Designing a nanobody against UPF0301 protein KDC79_15950

The target was UPF0301 protein KDC79_15950 from Cytophagales, possibly a single domain of it: MDNLFFNYKNENIPEKGCLLVSEPHLPDYNFERSVILLCEHSDEGSFGFVLNKMAEMSLSGIMSNAKGLDFPVGVGGPVERNTLHFLHRNNKDLEMSTPITDTIFWGGDYEQVTDRLRFGDAAEEDFLFFVGYSGWSSGQLEEEIANNSWIVFPKATEQLVFNTRKNILWKEVLNKMGGRFSVYANYPSDPRLN

The starting nanobody, numbered sequentially along its chain, was: QVQLVESGGGLVQAGDSLRLSCAASGRTFSNYAMGWFRQALGKEREFVAVISSSGRRTYYTDSVKGRFTISRDNAKNTVYLQMNSLKPEDTAVYYCARVGNMITRFDELGFFVDYWGQGTQVTVSS

A model of the two together, with the target as the first chain:
Amino acid sequence: MDNLFFNYKNENIPEKGCLLVSEPHLPDYNFERSVILLCEHSDEGSFGFVLNKMAEMSLSGIMSNAKGLDFPVGVGGPVERNTLHFLHRNNKDLEMSTPITDTIFWGGDYEQVTDRLRFGDAAEEDFLFFVGYSGWSSGQLEEEIANNSWIVFPKATEQLVFNTRKNILWKEVLNKMGGRFSVYANYPSDPRLN
Amino acid sequence: QVQLVESGGGLVQAGDSLRLSCAASGRTFSNYAMGWFRQALGKEREFVAVISSSGRRTYYTDSVKGRFTISRDNAKNTVYLQMNSLKPEDTAVYYCARVGNMITRFDELGFFVDYWGQGTQVTVSS
């Protein structure tokens, strides 16, 4: 598919706290119909987590020190799939956390998190866990946006990140953008697949 | 904006003890986790110990557990590394660091560092 049929001009600039929405026919298996929360964006590069792709194992199945914590784990991207990451809300006092927006945070003291979850001092629904991440070298994300690989949704909300079902997230973000993006939400993913 | 100055390194014999100190500038020291990292000649820099901002949580690389103790004095803006039962393998430049985030590689801990000190040499002869 050339760019003639997907000739949208992306006017939003990527920044920390935006969502990257894959174009309808992006062929890369890791990013097909994906929504990425951009956690860092600088001259040195960028990274984020795919919000809507799930691993087959729970947290307790991946981490030896997470017995009894049977929480879902996403696949945040192809880079360093042997690393565990998490996003959170309502836990601003966690040590070693980095703000993404005024209410959404990345990372923190993992043992502090598991302690809080075990003792009921934090709510499971306030955390999203991931293996791996999505990464871009300096300038790479800007080039991919210029080539229409990503649609930029400028400000992630807690509702989109934490409270939207994974199987509708991609369409939901496109519908919230309105206009021609609502049309893109109905494009078929692959005619050969049911 | 933040400066970290290590002291206390030197030449010692195997089995000896040393205490490293790191003085930090700035009024926000008590808000941040701090750590010690080391780099032996020809090797990559590695995590040694990290202490939470309150001092209540400490993390150590396996090779130093039981021998090294990290501590902090928030009133003095200082972090310490007490190194006991030193081995030749502990020979390295030791760096003080302000830790910004934590990463878990399954059974391994990693840390993102905001600021590095200039380092202090520790040499352990056999």

All structures and binding effects here were computed rather than measured, and they may be mistaken.

Trial 1. The predicted effect of G100L on binding was neutral. In the binder's CDR3, Gly100 had only grazed target residues Met96, Ser97 and Thr98. Leucine rested against the target's Trp106 and made a backbone hydrogen bond to Thr98. Meanwhile, CDR2 rearranged its bonds to the target's Glu95 and lost a salt bridge to Asp115, so gains and losses may have cancelled. The starting design remained the parent sequence, meaning the best design so far.

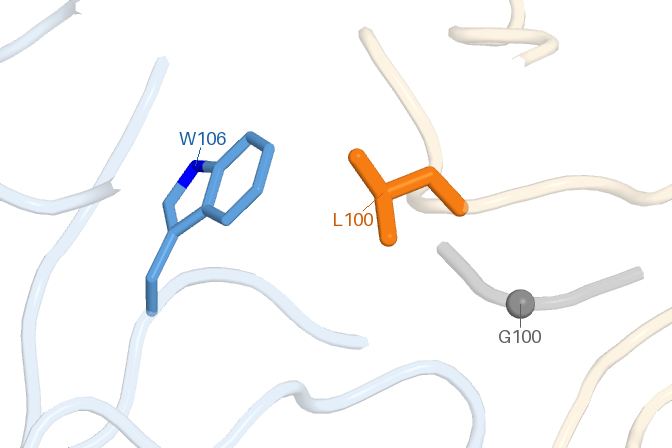
G100L beside target Trp106, with the old side chain in gray, the new one in orange and target residues in blue. Throughout, dashed lines are the polar contacts of just the one model drawn; the text goes by what most predictions agree on, which may be fewer bonds.

Trial 2. The predicted outcome of S53R/Y59R/F111Y was a large loss of binding. In the parent's CDR2, Ser53 had hydrogen-bonded to the target's Glu95, and Tyr59 had bonded to Asp109 while lying against Glu111. In CDR3, Phe111 had touched the target's Met96. Arginines might seem suited to such an acidic surface, but the variant could not be placed reliably on the target, and no single mutation could be blamed.

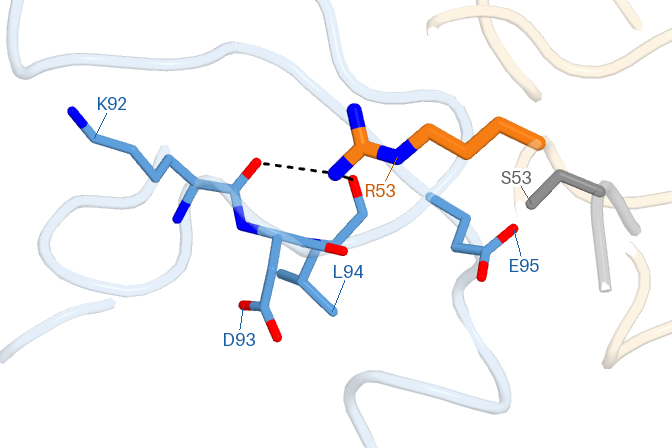
S53R with target residues Lys92, Asp93, Leu94 and Glu95.

Trial 3. Relative to the parent sequence, S52G/Y59K/G100M was predicted to bind far worse. The binder's Ser52 and Gly100 had made only glancing contacts, whereas Tyr59 had offered both a ring and a hydroxyl to the target's Asp109. Again, no dependable model of the complex emerged. Both this trial and the previous one had exchanged the tyrosine for a flexible, positive side chain, which made it a suspect without isolating it.

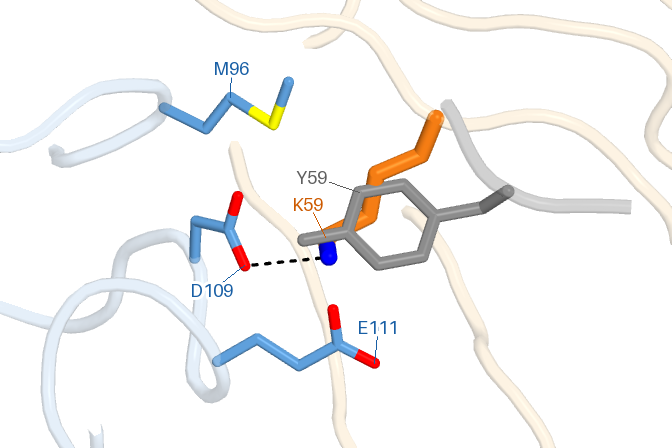
Y59K with target residues Met96, Asp109 and Glu111.

Trial 4. For the G100R variant, the modelled interface bound no differently. Unlike glycine, arginine reached the target's Glu40 to form a salt bridge, and its backbone bonded to Thr98. CDR2 shifted just as it had with leucine. A salt bridge must repay the cost of stripping water from two charges, which may be why this one brought no net benefit.

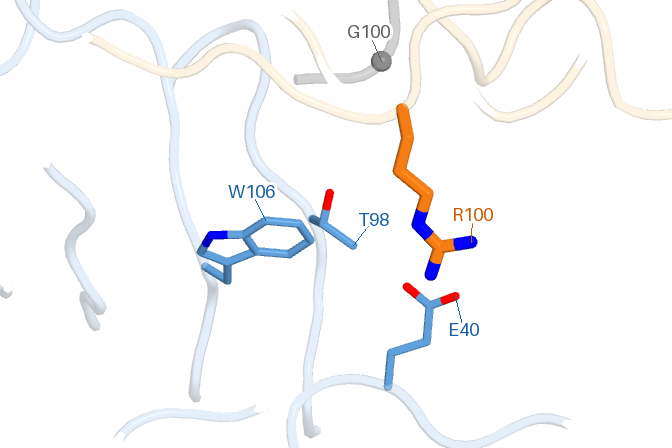
G100R with target residues Glu40, Thr98 and Trp106.

Trial 5. The binder with G100L/T104L/F106Y was a stronger predicted hit and became the parent sequence. All three mutations lay in CDR3. Leu100 met the target's Glu40, Thr98 and Trp106. Leu104 kept threonine's contact with Met63 and its backbone bond to Leu84, while extending to the ring of the target's Tyr110. Tyr106 stayed against Asn82 but lost phenylalanine's contact with Ile62. Since G100L alone had been neutral, the gain presumably needed at least one of the others. The longer reach at position 104 was a plausible contributor.

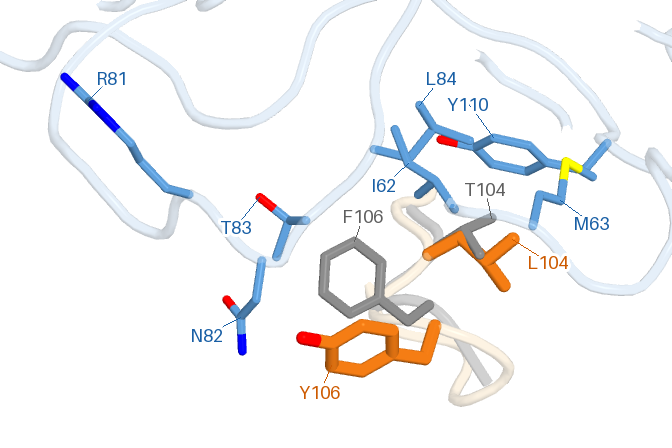
T104L and F106Y with target residues Ile62, Met63, Asn82, Leu84 and Tyr110.

Trial 6. The predicted effect of N101T on binding was positive, and the mutation was carried forward. In the parent's CDR3, Asn101 had hydrogen-bonded to the target's Thr98 and to the backbone of Trp106. Threonine bonded instead to the backbone at Met96 and Gly108, still leaning on Trp106, and the binder's Met102 gained contact with Asp109. A short, branched side chain has few conformations, so it may have held its hydroxyl against the target backbone at less cost.

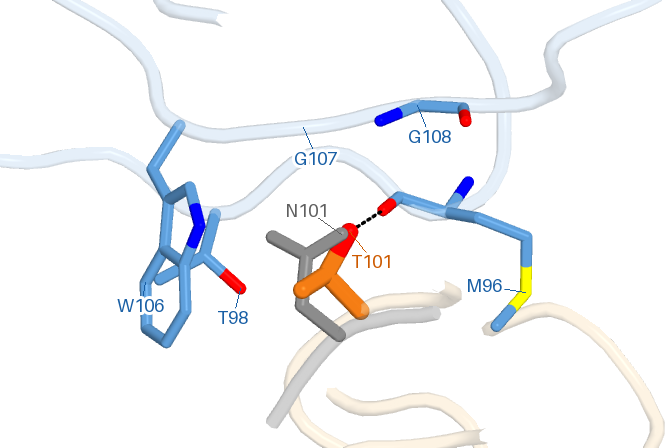
N101T with target residues Met96, Thr98, Trp106, Gly107 and Gly108.

Trial 7. The predicted outcome of L104R was no real change in binding, so leucine stayed. Arginine preserved the packing against the target's Met63 and Tyr110, along with the backbone bond to Leu84. The hydrocarbon stem of arginine can stand in for a nonpolar side chain when its charged tip has room. This site apparently cared more about reach than about charge.

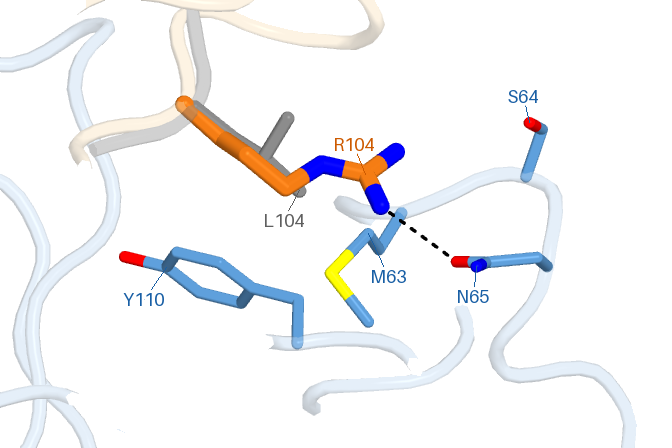
L104R with target residues Met63, Ser64, Asn65 and Tyr110.

Trial 8. Relative to the parent sequence, S52N/L100Q/L104G was expected to bind much worse. The binder's Ser52 had by now formed a hydrogen bond to the target's Glu95, Leu100 had covered Trp106, and Leu104 had spanned Met63 and Tyr110. The variant had no trustworthy bound structure. Glycine at 104 removed a packing side chain and could have loosened the loop, although the two accompanying mutations prevented a firm assignment.

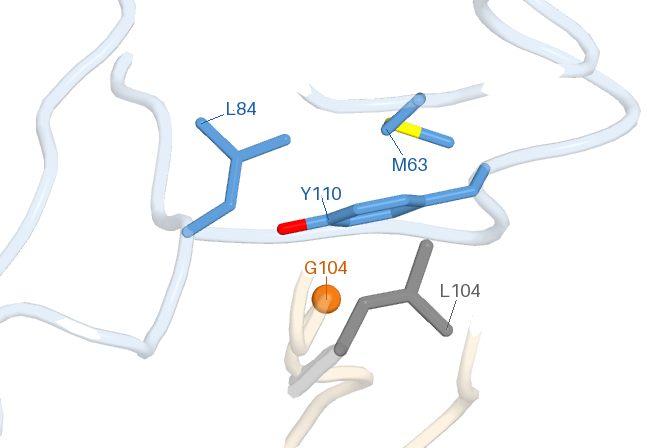
L104G with target residues Met63, Leu84 and Tyr110.

Trial 9. For the R56G variant, the interface was predicted to bind about as well as before, and the parent sequence was retained. Arg56 in CDR2 had formed a salt bridge with the target's Glu95, which glycine scarcely reached. The binder's Phe112 also picked up a contact with Tyr133. The bridge seemed dispensable, perhaps because the binder's Ser52 and Ser54 already supplied hydrogen bonds to the same glutamate.

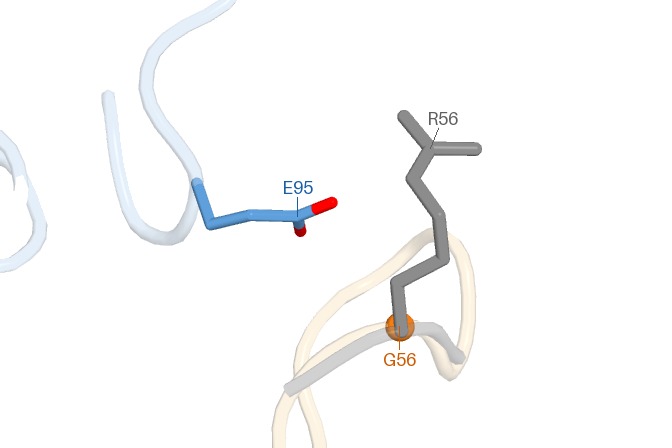
R56G beside target residue Glu95.

Trial 10. The binder with M102V was a comparable hit in the predictions and was not adopted. Met102 in CDR3 had lain across the target's Met96, Gly108, Asp109 and Tyr110. The shorter valine kept only Met96 and Tyr110, and the binder's Arg57 lost contact with Gln112. The two hydrophobic partners therefore appeared to supply most of what this position contributed.

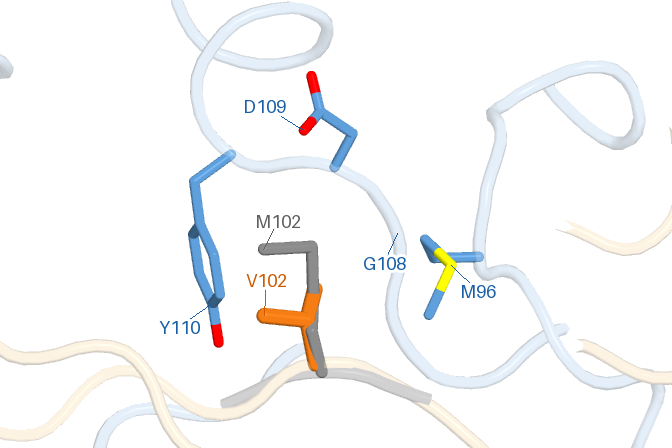
M102V with target residues Met96, Gly108, Asp109 and Tyr110.

Trial 11. The predicted effect of T101S on binding was negative. Serine still touched the target's Trp106, but threonine's hydrogen bonds to the backbone of Met96 and Gly108 disappeared. Both side chains carry a hydroxyl, and they differ by just a methyl group. That methyl probably helped to orient the hydroxyl, consistent with the earlier advantage of threonine over the more flexible asparagine.

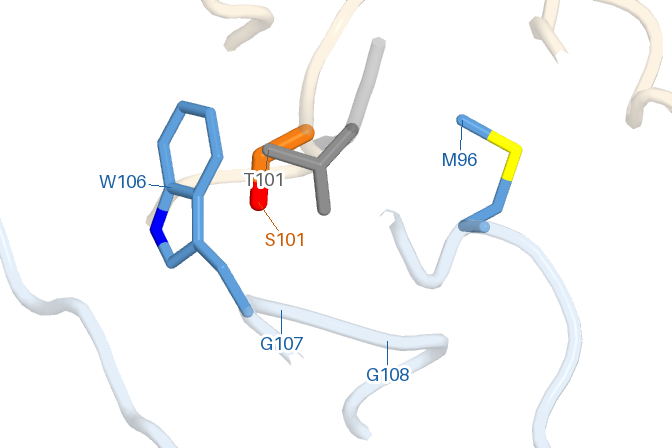
T101S with target residues Met96, Trp106, Gly107 and Gly108.

Trial 12. The predicted outcome of Y59L was a loss of binding. The binder's Tyr59 had packed against the target's Met96 and Asp109 and hydrogen-bonded to the latter. Leucine, shorter and lacking a hydroxyl, made no lasting contact, and Arg57 in the same loop left the target's Gln112. This single mutation showed that the tyrosine mattered in the model, probably through both its ring and its polar tip.

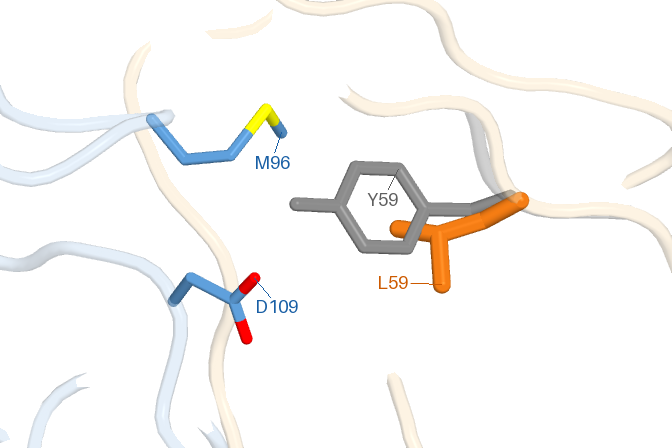
Y59L with target residues Met96 and Asp109.

Trial 13. Relative to the parent sequence, V50P/S52E/Y59R was predicted to bind far worse. Within CDR2, Pro50 kept valine's contact with the target's Met96, but Glu52 put a negative charge beside Glu95, where serine had made a hydrogen bond. Arg59 formed a salt bridge to Asp109, yet the binder's Arg57 lost its own bridge there, and Ser54 and Arg56 lost their bonds to Glu95. Charge repulsion, the missing tyrosine and proline's backbone constraint could all have contributed.

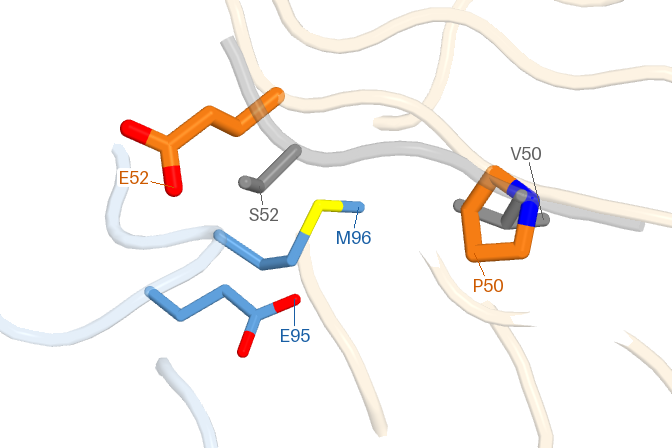
S52E and V50P with target residues Glu95 and Met96.

Trial 14. For the F112L variant, the modelled interface bound worse. Phe112 in CDR3 had rested on two aromatic residues of the target, Phe47 and Trp106, whereas leucine reached only Trp106. Hydrophobic character alone was apparently insufficient, and the broad phenyl ring seemed necessary to cover both.

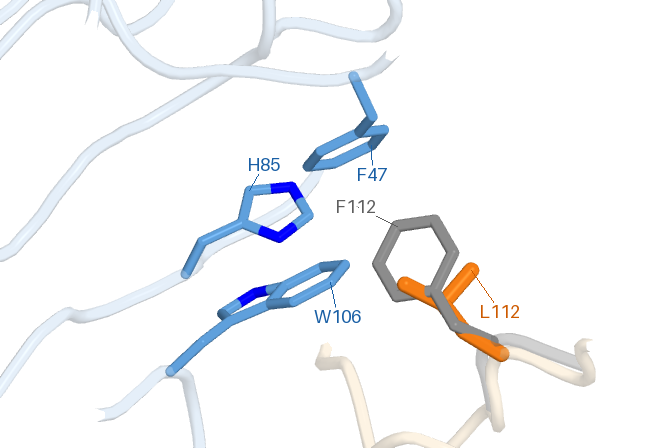
F112L with target residues Phe47, His85 and Trp106.

Trial 15. The binder with L100V was predicted to be a comparable hit, leaving the parent sequence unchanged. Valine retained leucine's backbone bond to the target's Thr98 and its contact with Trp106, and added packing against Thr98. Together with the neutral exchanges of glycine for leucine or arginine, this suggested a permissive position.

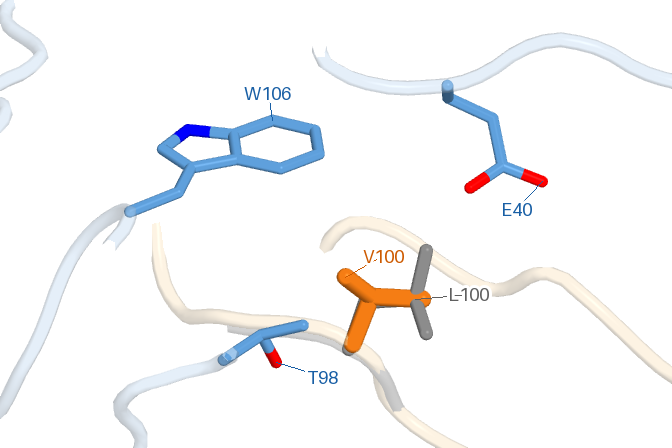
L100V with target residues Glu40, Thr98 and Trp106.

Trial 16. The predicted effect of Y106N on binding was positive, and the mutation was kept. The binder's Tyr106 had simply leaned on the target's Asn82. Asparagine maintained that contact and added hydrogen bonding to Asn82, including a bond between the two backbones, although the neighboring Arg105 lost its contact there. A small amide probably suited this polar loop better than an aromatic ring, and may have let the main chains pair.

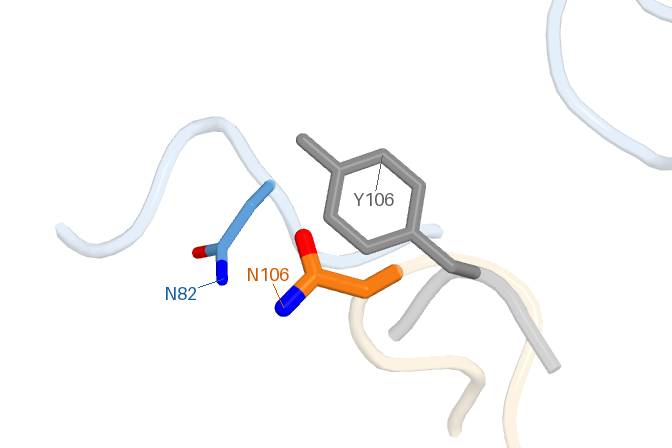
Y106N beside target residue Asn82.

The best design overall differed from the start by G100L/N101T/T104L/F106N, all in CDR3. It had a confidently modelled interface and was predicted to bind far better than the starting nanobody.

Its sequence was: QVQLVESGGGLVQAGDSLRLSCAASGRTFSNYAMGWFRQALGKEREFVAVISSSGRRTYYTDSVKGRFTISRDNAKNTVYLQMNSLKPEDTAVYYCARVLTMILRNDELGFFVDYWGQGTQVTVSS

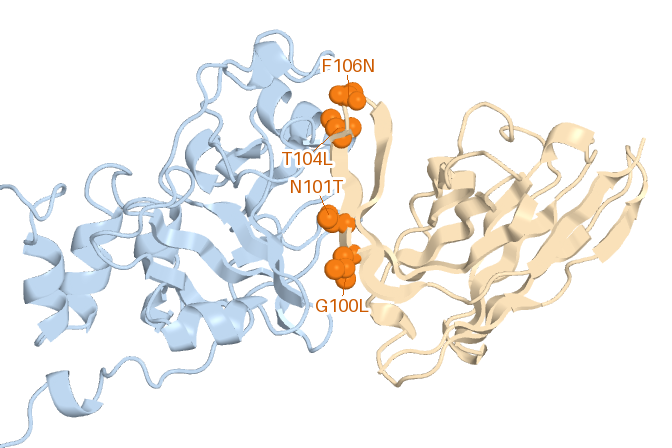
The final complex, with the target in pale blue, the binder in pale orange and side chains that differ from the start as orange spheres.

Taken together, the predictions favored a CDR3 that combined nonpolar packing with hydrogen bonds to the target's backbone. Threonine was preferred at binder position 101, bonding to Met96 and Gly108, and asparagine at 106, pairing with Asn82. Position 112 was better served by phenylalanine than leucine across the target's Phe47 and Trp106. At 104, leucine and arginine both reached Met63 and Tyr110 while keeping the backbone bond to Leu84. Position 102 accepted methionine or valine against Met96 and Tyr110, and position 100 tolerated varied side chains.

In CDR2, the predictions favored tyrosine at 59, facing the target's Met96 and Asp109, and the best design kept small hydrogen-bonding serines at 52 and 54 beside Glu95. Salt bridges added from position 100 or removed from 56 made little difference. The changes to avoid were serine at 101, leucine at 112 and replacement of Tyr59. An acidic residue beside Glu95 and glycine at 104 also looked unfavorable, though each was tested only alongside other mutations.